# Reading a Binder Interface on a Cystatin-like Protein

The target is a cystatin-like protein from Pelobates, and the binder is a three-helix minibinder of 86 residues.

Target sequence: MDTFFKVYLIAILAVLAQCQMTERKGRPGGWHDVKVDDEGVQKVLQFAVTEHNQESNGEFMKVNRIVTARRQVVAGMKYNLKVDVSIYNCQISDTENCQNPENSNQQKKRCTFEVITVPWMNTTEVKRKRCYDRI

Starting binder sequence: NNKEKRIFKQVIKFLEKIAKLLKKLIKIMNNPEMSPKEVDEAASLMDQIAKVVSEIEKYLKENGVKDDDIKEIMDIVRETIPKALQ

Backbone model:
């Protein structure tokens, strides 16, 4: 790395350090309801469901509806999504046949996803997934 | 050289824009009782910051900066933003 780029890195740090002079009180914002059709909600939910379906051992999750969606400002955006889902016992590669409406082996569950996004990092991470049998 | 000085000057302008957006975001985050409108504004500011970060990377690529140098610069930019929000 030549000397010009070293000065450049120092200047980057100096410019961004100006933001650190703004007092940060350290409290997170509260949870706020967000519309279920919000673009961020939809993207986060799709990410979480896709991740589940890639990691599961023969269990395929299909979202039937979003029950609630909440978000919280952190160093990014944290989402809490409560969804009603159907769980099918199938391989992801054969989901068309598995998701037949007449499949009596589907299990209906309510799941909560907690997901953090950091837009400037282009990252999404599912921090928590909990699913319960529906009554 | 003059090309490097021009690239440097432009990236500083982008970084100043990020700093301004971050100051606005920090002000909202310091409000203990954010309204729904303020949460929407915070989400918008986060998206604007991400757009400027993307514009820096695009600008560097369009002006012939080597991929390894771009990666190093962008890693610093992306990691510095969370530190400002601590």
């Amino acid at each position: 790395m030549d000397t010009f780029f070293k000065v450049y890195l120092i200047a980057i740090l100096a410019v961004l350090a100006q933001c650190q002079m703004t007092e940060r009180k350290g409290r997170p914002g509260g949870w706020h309801d967000v519309k279920v059709d919000d673009e961020g909600v939809q993207k986060v939910l799709q990410f979480a469901v896709t991740e589940h379906n890639q990691e599961s051992n023969g269990e395929f999750m299909k979202v039937n509806r979003i029950v609630t969606a909440r978000r919280q400002v952190v160093a990014g955006m944290k989402y809490n999504l409560k969804v009603d889902v159907s769980i099918y016992n199938c391989q992801i590669s054969d989901t068309e046949n598995c998701q037949n409406p007449e499949n009596s082996n589907q299990q209906k569950k309510r799941c909560t996803f907690e997901v953090i996004t950091v837009p400037w990092m282009n990252t999404t991470e599912v921090k928590r997934k909990r699913c319960y049998d529906r009554i | 050289n003059n090309k490097e000085k021009r690239i440097f000057k432009q990236v500083i302008k982008f970084l100043e824009k990020i700093a301004k957006l971050l100051k606005k975001l920090i002000k909202i985050m310091n409000n203990p009782e954010m309204s729904p409108k303020e949460v929407d504004e915070a989400a918008s500011l986060m998206d604007q910051i991400a757009k400027v970060v993307s514009e820096i990377e695009k600008y560097l690529k369009e002006n012939g900066v080597k991929d390894d140098d771009i990666k190093e610069i962008m890693d610093i930019v992306r990691e510095t933003i969370p530190k400002a929000l601590q």

All structures and outcomes here are computed by a model that judges the interface; none is measured in a laboratory.

## Where helix 2 begins

Problem: Predict the consequence of P36G for target engagement. P36 sits at the start of the binder's helix 2, where it only grazes the target's H32.

Solution: Probably stronger engagement, so this variant becomes the reference. G36 still only grazes H32, but nearby V39 now packs against the target's V73 and M77. Glycine is smaller and more flexible than proline, which may let the helix settle closer.

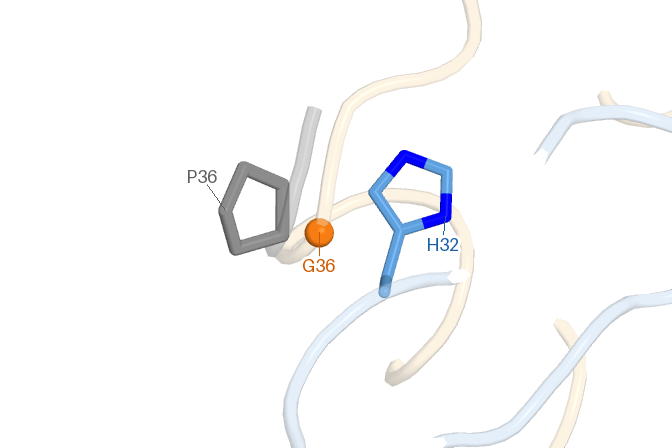
P36G beside the target's H32, with the old side chain in gray, the new one in orange and the target in blue. The close-ups each come from a single predicted structure, whose polar contacts are dashed; the text follows the consensus of the predictions, so the two can differ.

## Helix 1 at the target's Y8

Problem: Thinking about F8Y with L60M for the binder. Worth it? F8, on helix 1, packs against the target's V7 and Y8. L60, on helix 2, has slight contact with the same Y8.

Solution: Not for binding; no real change is predicted, and the reference stays. Y8 of the binder packs against the target's F5 and Y8, while M60 has no steady contact. Binder residue I12 gains the target's Y8, and N30 loses a hydrogen bond to the backbone of G26. Tyrosine keeps phenylalanine's aromatic ring, which may be why little shifts.

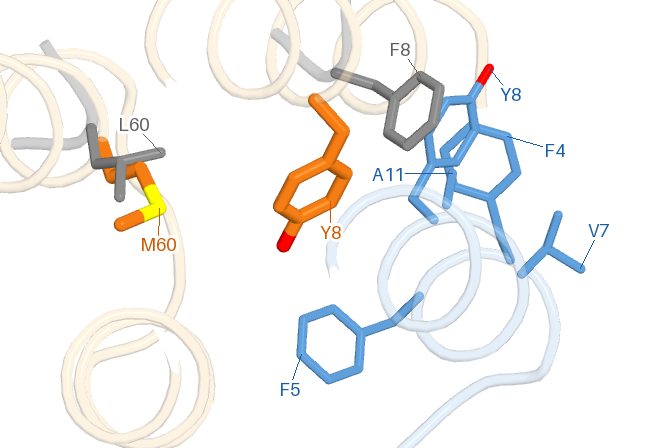
F8Y and L60M near the target's F4, F5, V7, Y8 and A11.

## Helix 2 over W120

Problem: Say whether M46L with A50W hurts or helps binding to the target. Both residues are on helix 2. M46 packs against the target's G76, M77, P119 and W120, and A50 against P119 and W120.

Solution: It hurts, and badly, according to the prediction. The reference stays. The model no longer settles on a reliable arrangement of the two proteins, so the new contacts can't be read. Tryptophan is far bulkier than alanine and may not fit against P119 and W120, but the two changes came together and neither can be blamed alone.

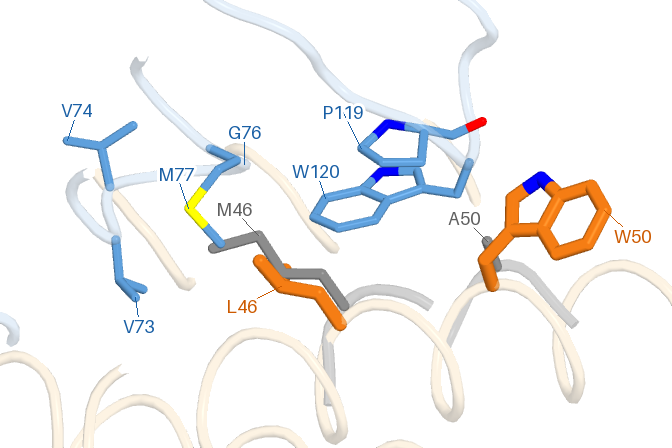
M46L and A50W near the target's V73, V74, G76, M77, P119 and W120.

## Helix 3 and the edge of helix 2

Problem: What happens to affinity for the target when R78K is introduced into the binder? R78, on helix 3, packs against the target's M121.

Solution: Predicted affinity holds about steady, and the reference stays. K78 packs against M121 just as R78 did. Both side chains are long and positively charged, so the swap probably preserves what matters here.

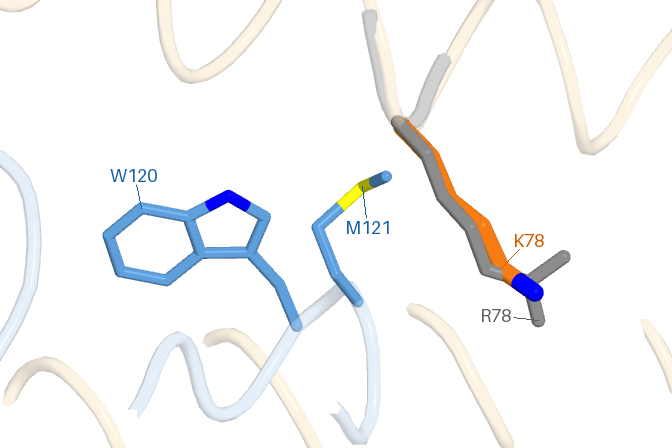
R78K near the target's W120 and M121.

Problem: Predict the consequence of N1S, A43E and A84I for target engagement. N1 has no steady target contact. A43, on helix 2, lightly touches the target's R71 and M77, and A84, on helix 3, lightly touches C19.

Solution: Probably stronger engagement; this variant is the new reference. E43 forms a salt bridge with the target's R71 and packs against M77, though it also lies near D38, which carries the same charge. I84 packs against L16, and S1 still touches nothing steadily. Opposite charges meeting at R71 are a likely help, but the three changes can't be separated.

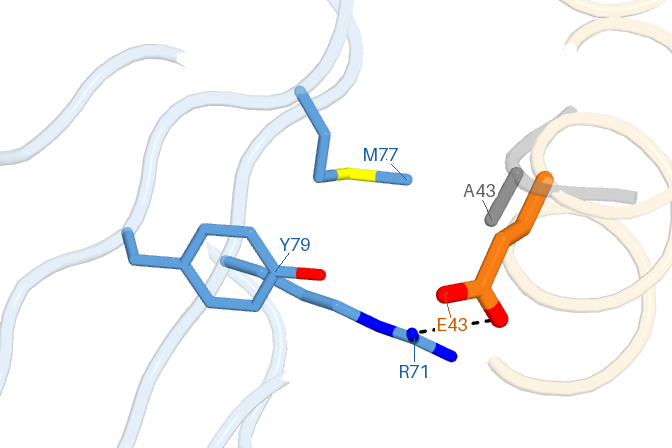
A43E near the target's R71, M77 and Y79.

## Helix 1 along the target's first helix

Problem: Thinking about E4D with F8L for the binder. Worth it? On helix 1, E4 packs against the target's F4. F8 packs against V7, Y8 and A11, and its backbone hydrogen-bonds to the target's Y8.

Solution: Not for binding; about the same result is predicted, and the reference stays. D4 scarcely reaches F4. L8 keeps V7 and Y8 but loses A11 and the backbone hydrogen bond, and I12 loses the target's V15. Leucine is still greasy, which may be enough here.

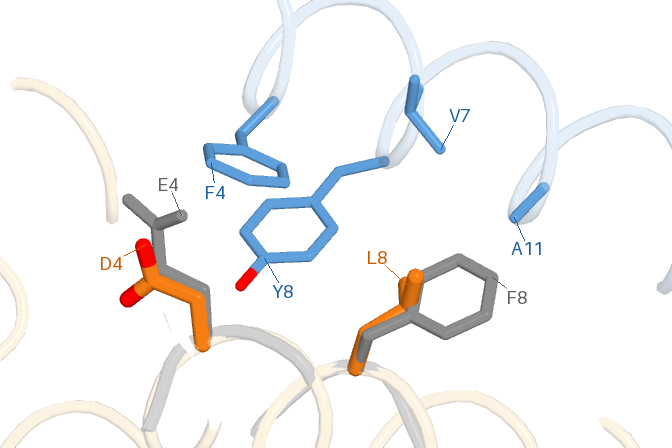
E4D and F8L near the target's F4, V7, Y8 and A11.

Problem: Say whether F8L, now on its own, hurts or helps binding to the target. The reference F8 has the contacts just described, with V7, Y8 and A11.

Solution: Neither, by the prediction, so the reference stays. L8 keeps V7 and Y8 and loses the same contacts as before, including I12 against V15. With E4 left intact, the result is still level, which fits the idea that a greasy side chain matters more here than an aromatic ring.

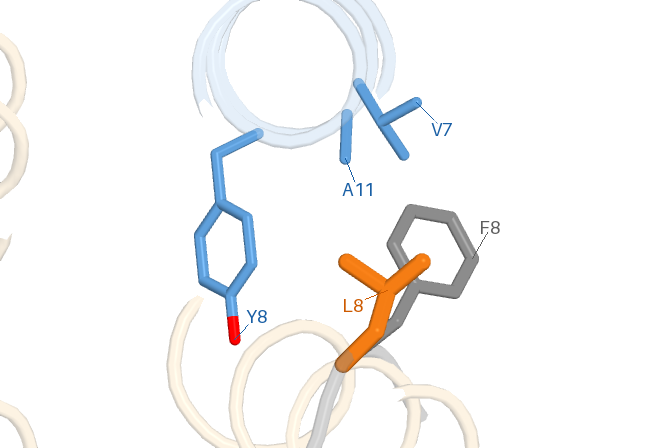
F8L alone near the target's V7, Y8 and A11.

Problem: What happens to affinity for the target when F8V and N30G are introduced together? F8 is as before. N30, near the end of helix 1, hydrogen-bonds through its side chain to R24 and to the backbone of E23 and K25 on the target, and packs against K25.

Solution: Affinity is predicted to fall, and the reference stays. V8 keeps only the target's Y8, and G30 has no steady contact. I12 loses A11 and V15, while I73 gains L9 and I76 gains L13. Glycine has no side chain to make N30's hydrogen bonds, a plausible cost, but the smaller valine may share the blame.

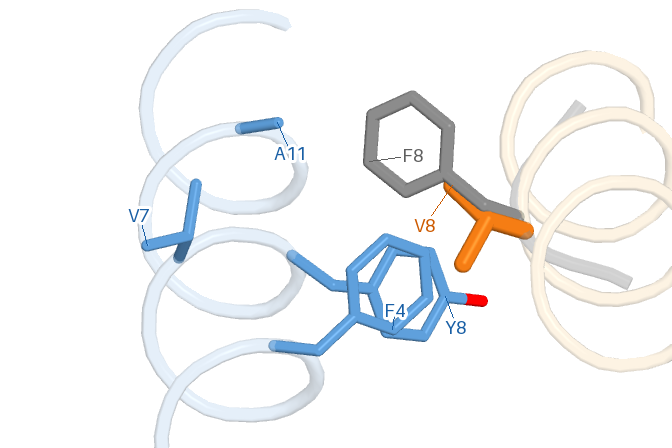
F8V near the target's F4, V7, Y8 and A11.

## The loop at H32

Problem: Predict the consequence of E33S, M34P and D47E for target engagement. E33 and M34 lie in the loop between helices 1 and 2. E33 has no steady contact; M34 packs against the target's H32 and V73, and its backbone hydrogen-bonds to H32. D47, on helix 2, lightly touches P119.

Solution: Probably weaker engagement, so the reference stays. P34 keeps H32, backbone hydrogen bond included, and gains G29 but loses V73. S33 and E47 have no steady contact. Elsewhere, V11 loses the target's Y8 and I12 loses A11. Trading methionine's long, greasy side chain for a compact proline may cost the V73 contact, but no single change is isolated.

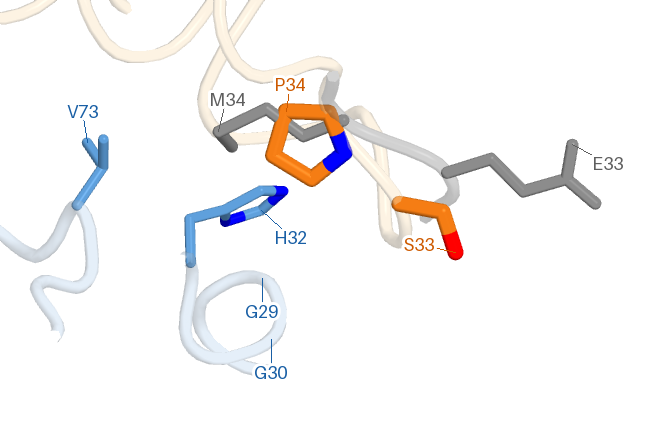
E33S and M34P near the target's G29, G30, H32 and V73.

## The far end of helix 1, and T82's neighborhood

Problem: Thinking about K23Q for the binder. Worth it? K23, on helix 1, packs against the target's Q18 and C19.

Solution: Not for binding; no clear change is predicted, and the reference stays. Q23 only skims Q18, C19 and T22. Losing the positive charge seems to cost little, perhaps because no acidic target residue is among K23's contacts.

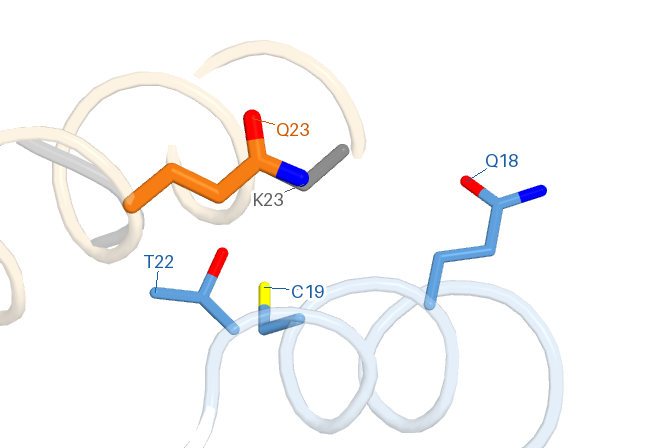
K23Q near the target's Q18, C19 and T22.

Problem: Say whether E4D with P82T hurts or helps binding to the target. E4 packs against the target's F4. P82, on helix 3, lightly touches A75 and W120.

Solution: It helps, by the prediction, and this variant becomes the reference. T82 forms a hydrogen bond with the target's W120, while D4 has no steady contact. N30 loses its hydrogen bond to R24, and M34 its packing on H32. Threonine's polar hydroxyl offers a bond that proline's side chain can't, a likely reason, though P82T was never tried without E4D.

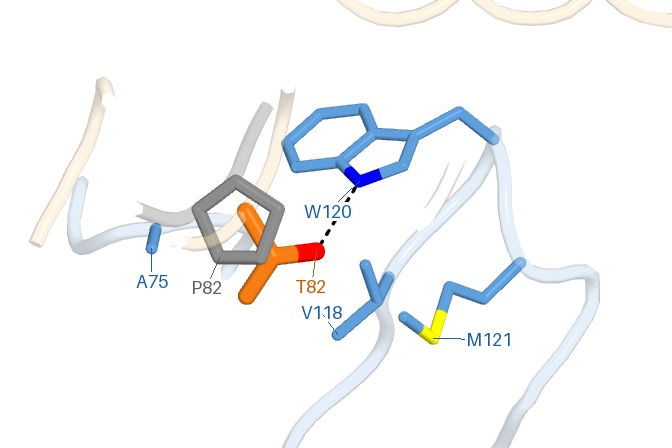
P82T near the target's A75, V118, W120 and M121.

## The seam between helices 1 and 3

Problem: What happens to affinity for the target when F14Y and I76L are introduced? F14, on helix 1, has no steady target contact. I76, on helix 3, packs against the target's L9 and I12.

Solution: Predicted affinity stays about level, and so does the reference. L76 packs against the same two residues, and Y14 still touches nothing steadily. E16 loses V15 and K23 loses Q18. Leucine and isoleucine are equally greasy and alike in size, which probably explains the tolerance at 76.

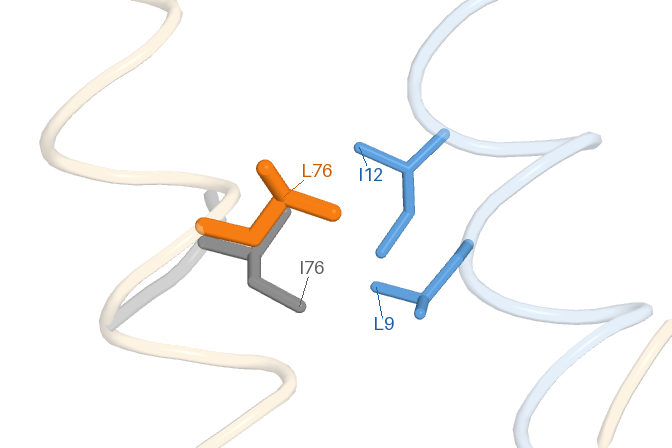
I76L near the target's L9 and I12.

Problem: Predict the consequence of I12V, E33N and I76L for target engagement. I12 packs against the target's A11 and V15, and I76 against L9 and I12. E33 has no steady contact.

Solution: Probably no real change in engagement; the reference stays. V12 is left with a faint touch on V15, L76 adds L13 to its contacts, and N33 touches nothing steadily. The extra contact at 76 may offset the smaller valine at 12.

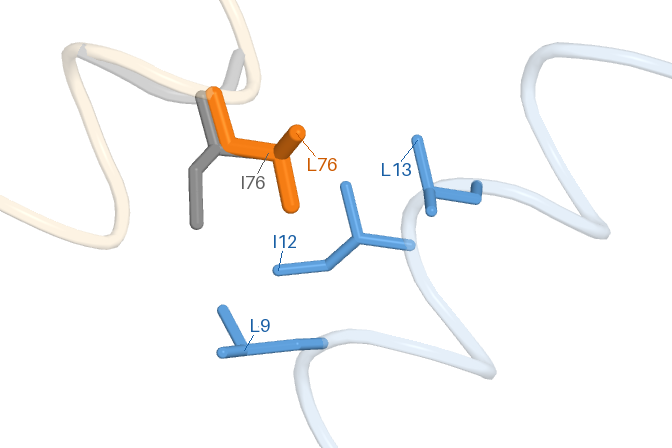
I76L near the target's L9, I12 and L13.

Problem: Thinking about K5M with E16L for the binder. Worth it? Both are on helix 1. K5 has no steady contact, and E16 packs against the target's V15.

Solution: Not for binding; roughly the same result is predicted, and the reference stays. The binder shifts in its modelled position. L16 now just brushes the target's L16, M5 touches nothing steadily, and F8 trades V7 and A11 for F5 and L9. A greasier side chain at 16 brings no visible packing gain, which may be why nothing improves.

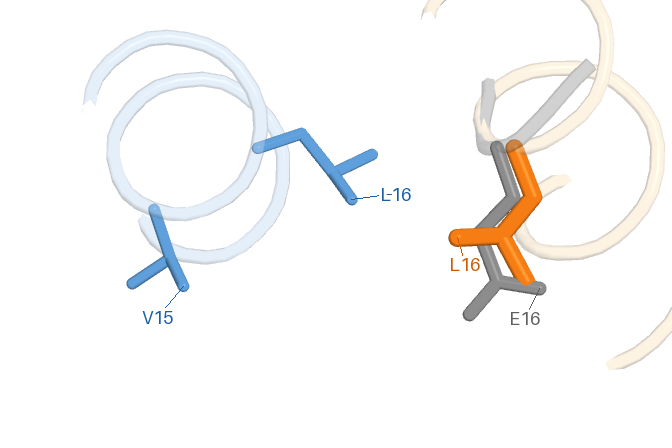
E16L near the target's V15 and L16.

Problem: Say whether F8L, E33N and V77I hurt or help binding to the target. F8 packs against the target's V7, Y8 and A11, and V77, on helix 3, against I12. E33 has no steady contact.

Solution: Neither, by the prediction; the reference stays. L8 keeps only Y8, while I77 and N33 have no steady contact. I12 and E16 both lose V15, I76 loses I12, and L15 gains L16. The contacts alone don't explain why these losses carry no predicted penalty.

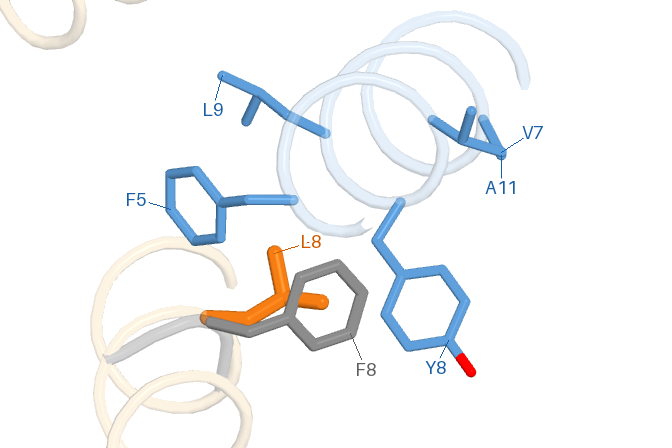
F8L near the target's F5, V7, Y8, L9 and A11.

Problem: What happens to affinity for the target when F8L alone is introduced into the current reference? F8 again packs against V7, Y8 and A11.

Solution: Affinity is predicted to hold about steady, and the reference stays. L8 keeps Y8, I12 loses V15, and N30 loses its packing on R24. As before, a greasy leucine seems an adequate stand-in for phenylalanine.

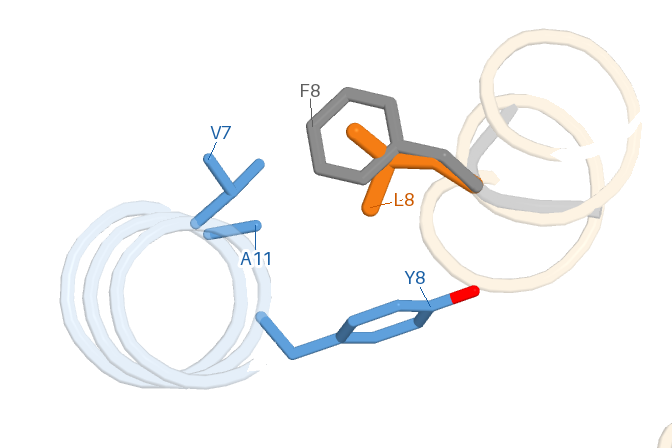
F8L near the target's V7, Y8 and A11.

## The finished interface

The best design overall is the variant that brought in E4D and P82T. It also carries P36G, N1S, A43E and A84I, and it is predicted to be far better than the start.

Final binder sequence: SNKDKRIFKQVIKFLEKIAKLLKKLIKIMNNPEMSGKEVDEAESLMDQIAKVVSEIEKYLKENGVKDDDIKEIMDIVRETITKILQ

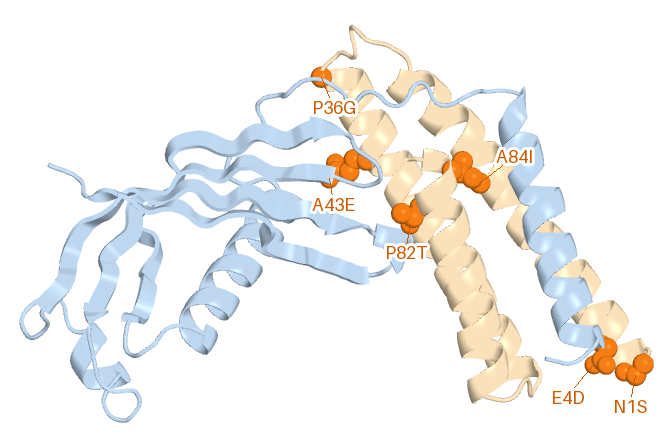
The whole final complex, with the target in pale blue, the binder in pale orange and the side chains that differ from the start as orange spheres.

## What this target wants from a binder

The predictions favor a greasy face on helices 1 and 3 against the target's first helix, from Y8 to C19. Binder positions 8, 12, 15, 22, 76 and 77 carry it. Position 8 accepts phenylalanine or leucine, and probably tyrosine; valine is doubtful, having been tried only alongside N30G. Position 76 takes isoleucine or leucine.

Around W120, M46, I49, A50, I81 and L85 pack closely. The predictions warn against pairing M46L with A50W, and a bulky residue at 50 is the likelier danger. Threonine at 82, with its hydrogen bond to W120, looks favorable.

At R71, acids suit: D40 and E43 both form salt bridges there. Keeping N30, which bonds to the backbone of E23 and K25, and M34, which packs on V73, looks prudent, though neither was tested alone. Glycine at 36 is favored over proline. Positions 23 and 78 tolerate the conservative swaps tried, so they are less promising places to look for gains.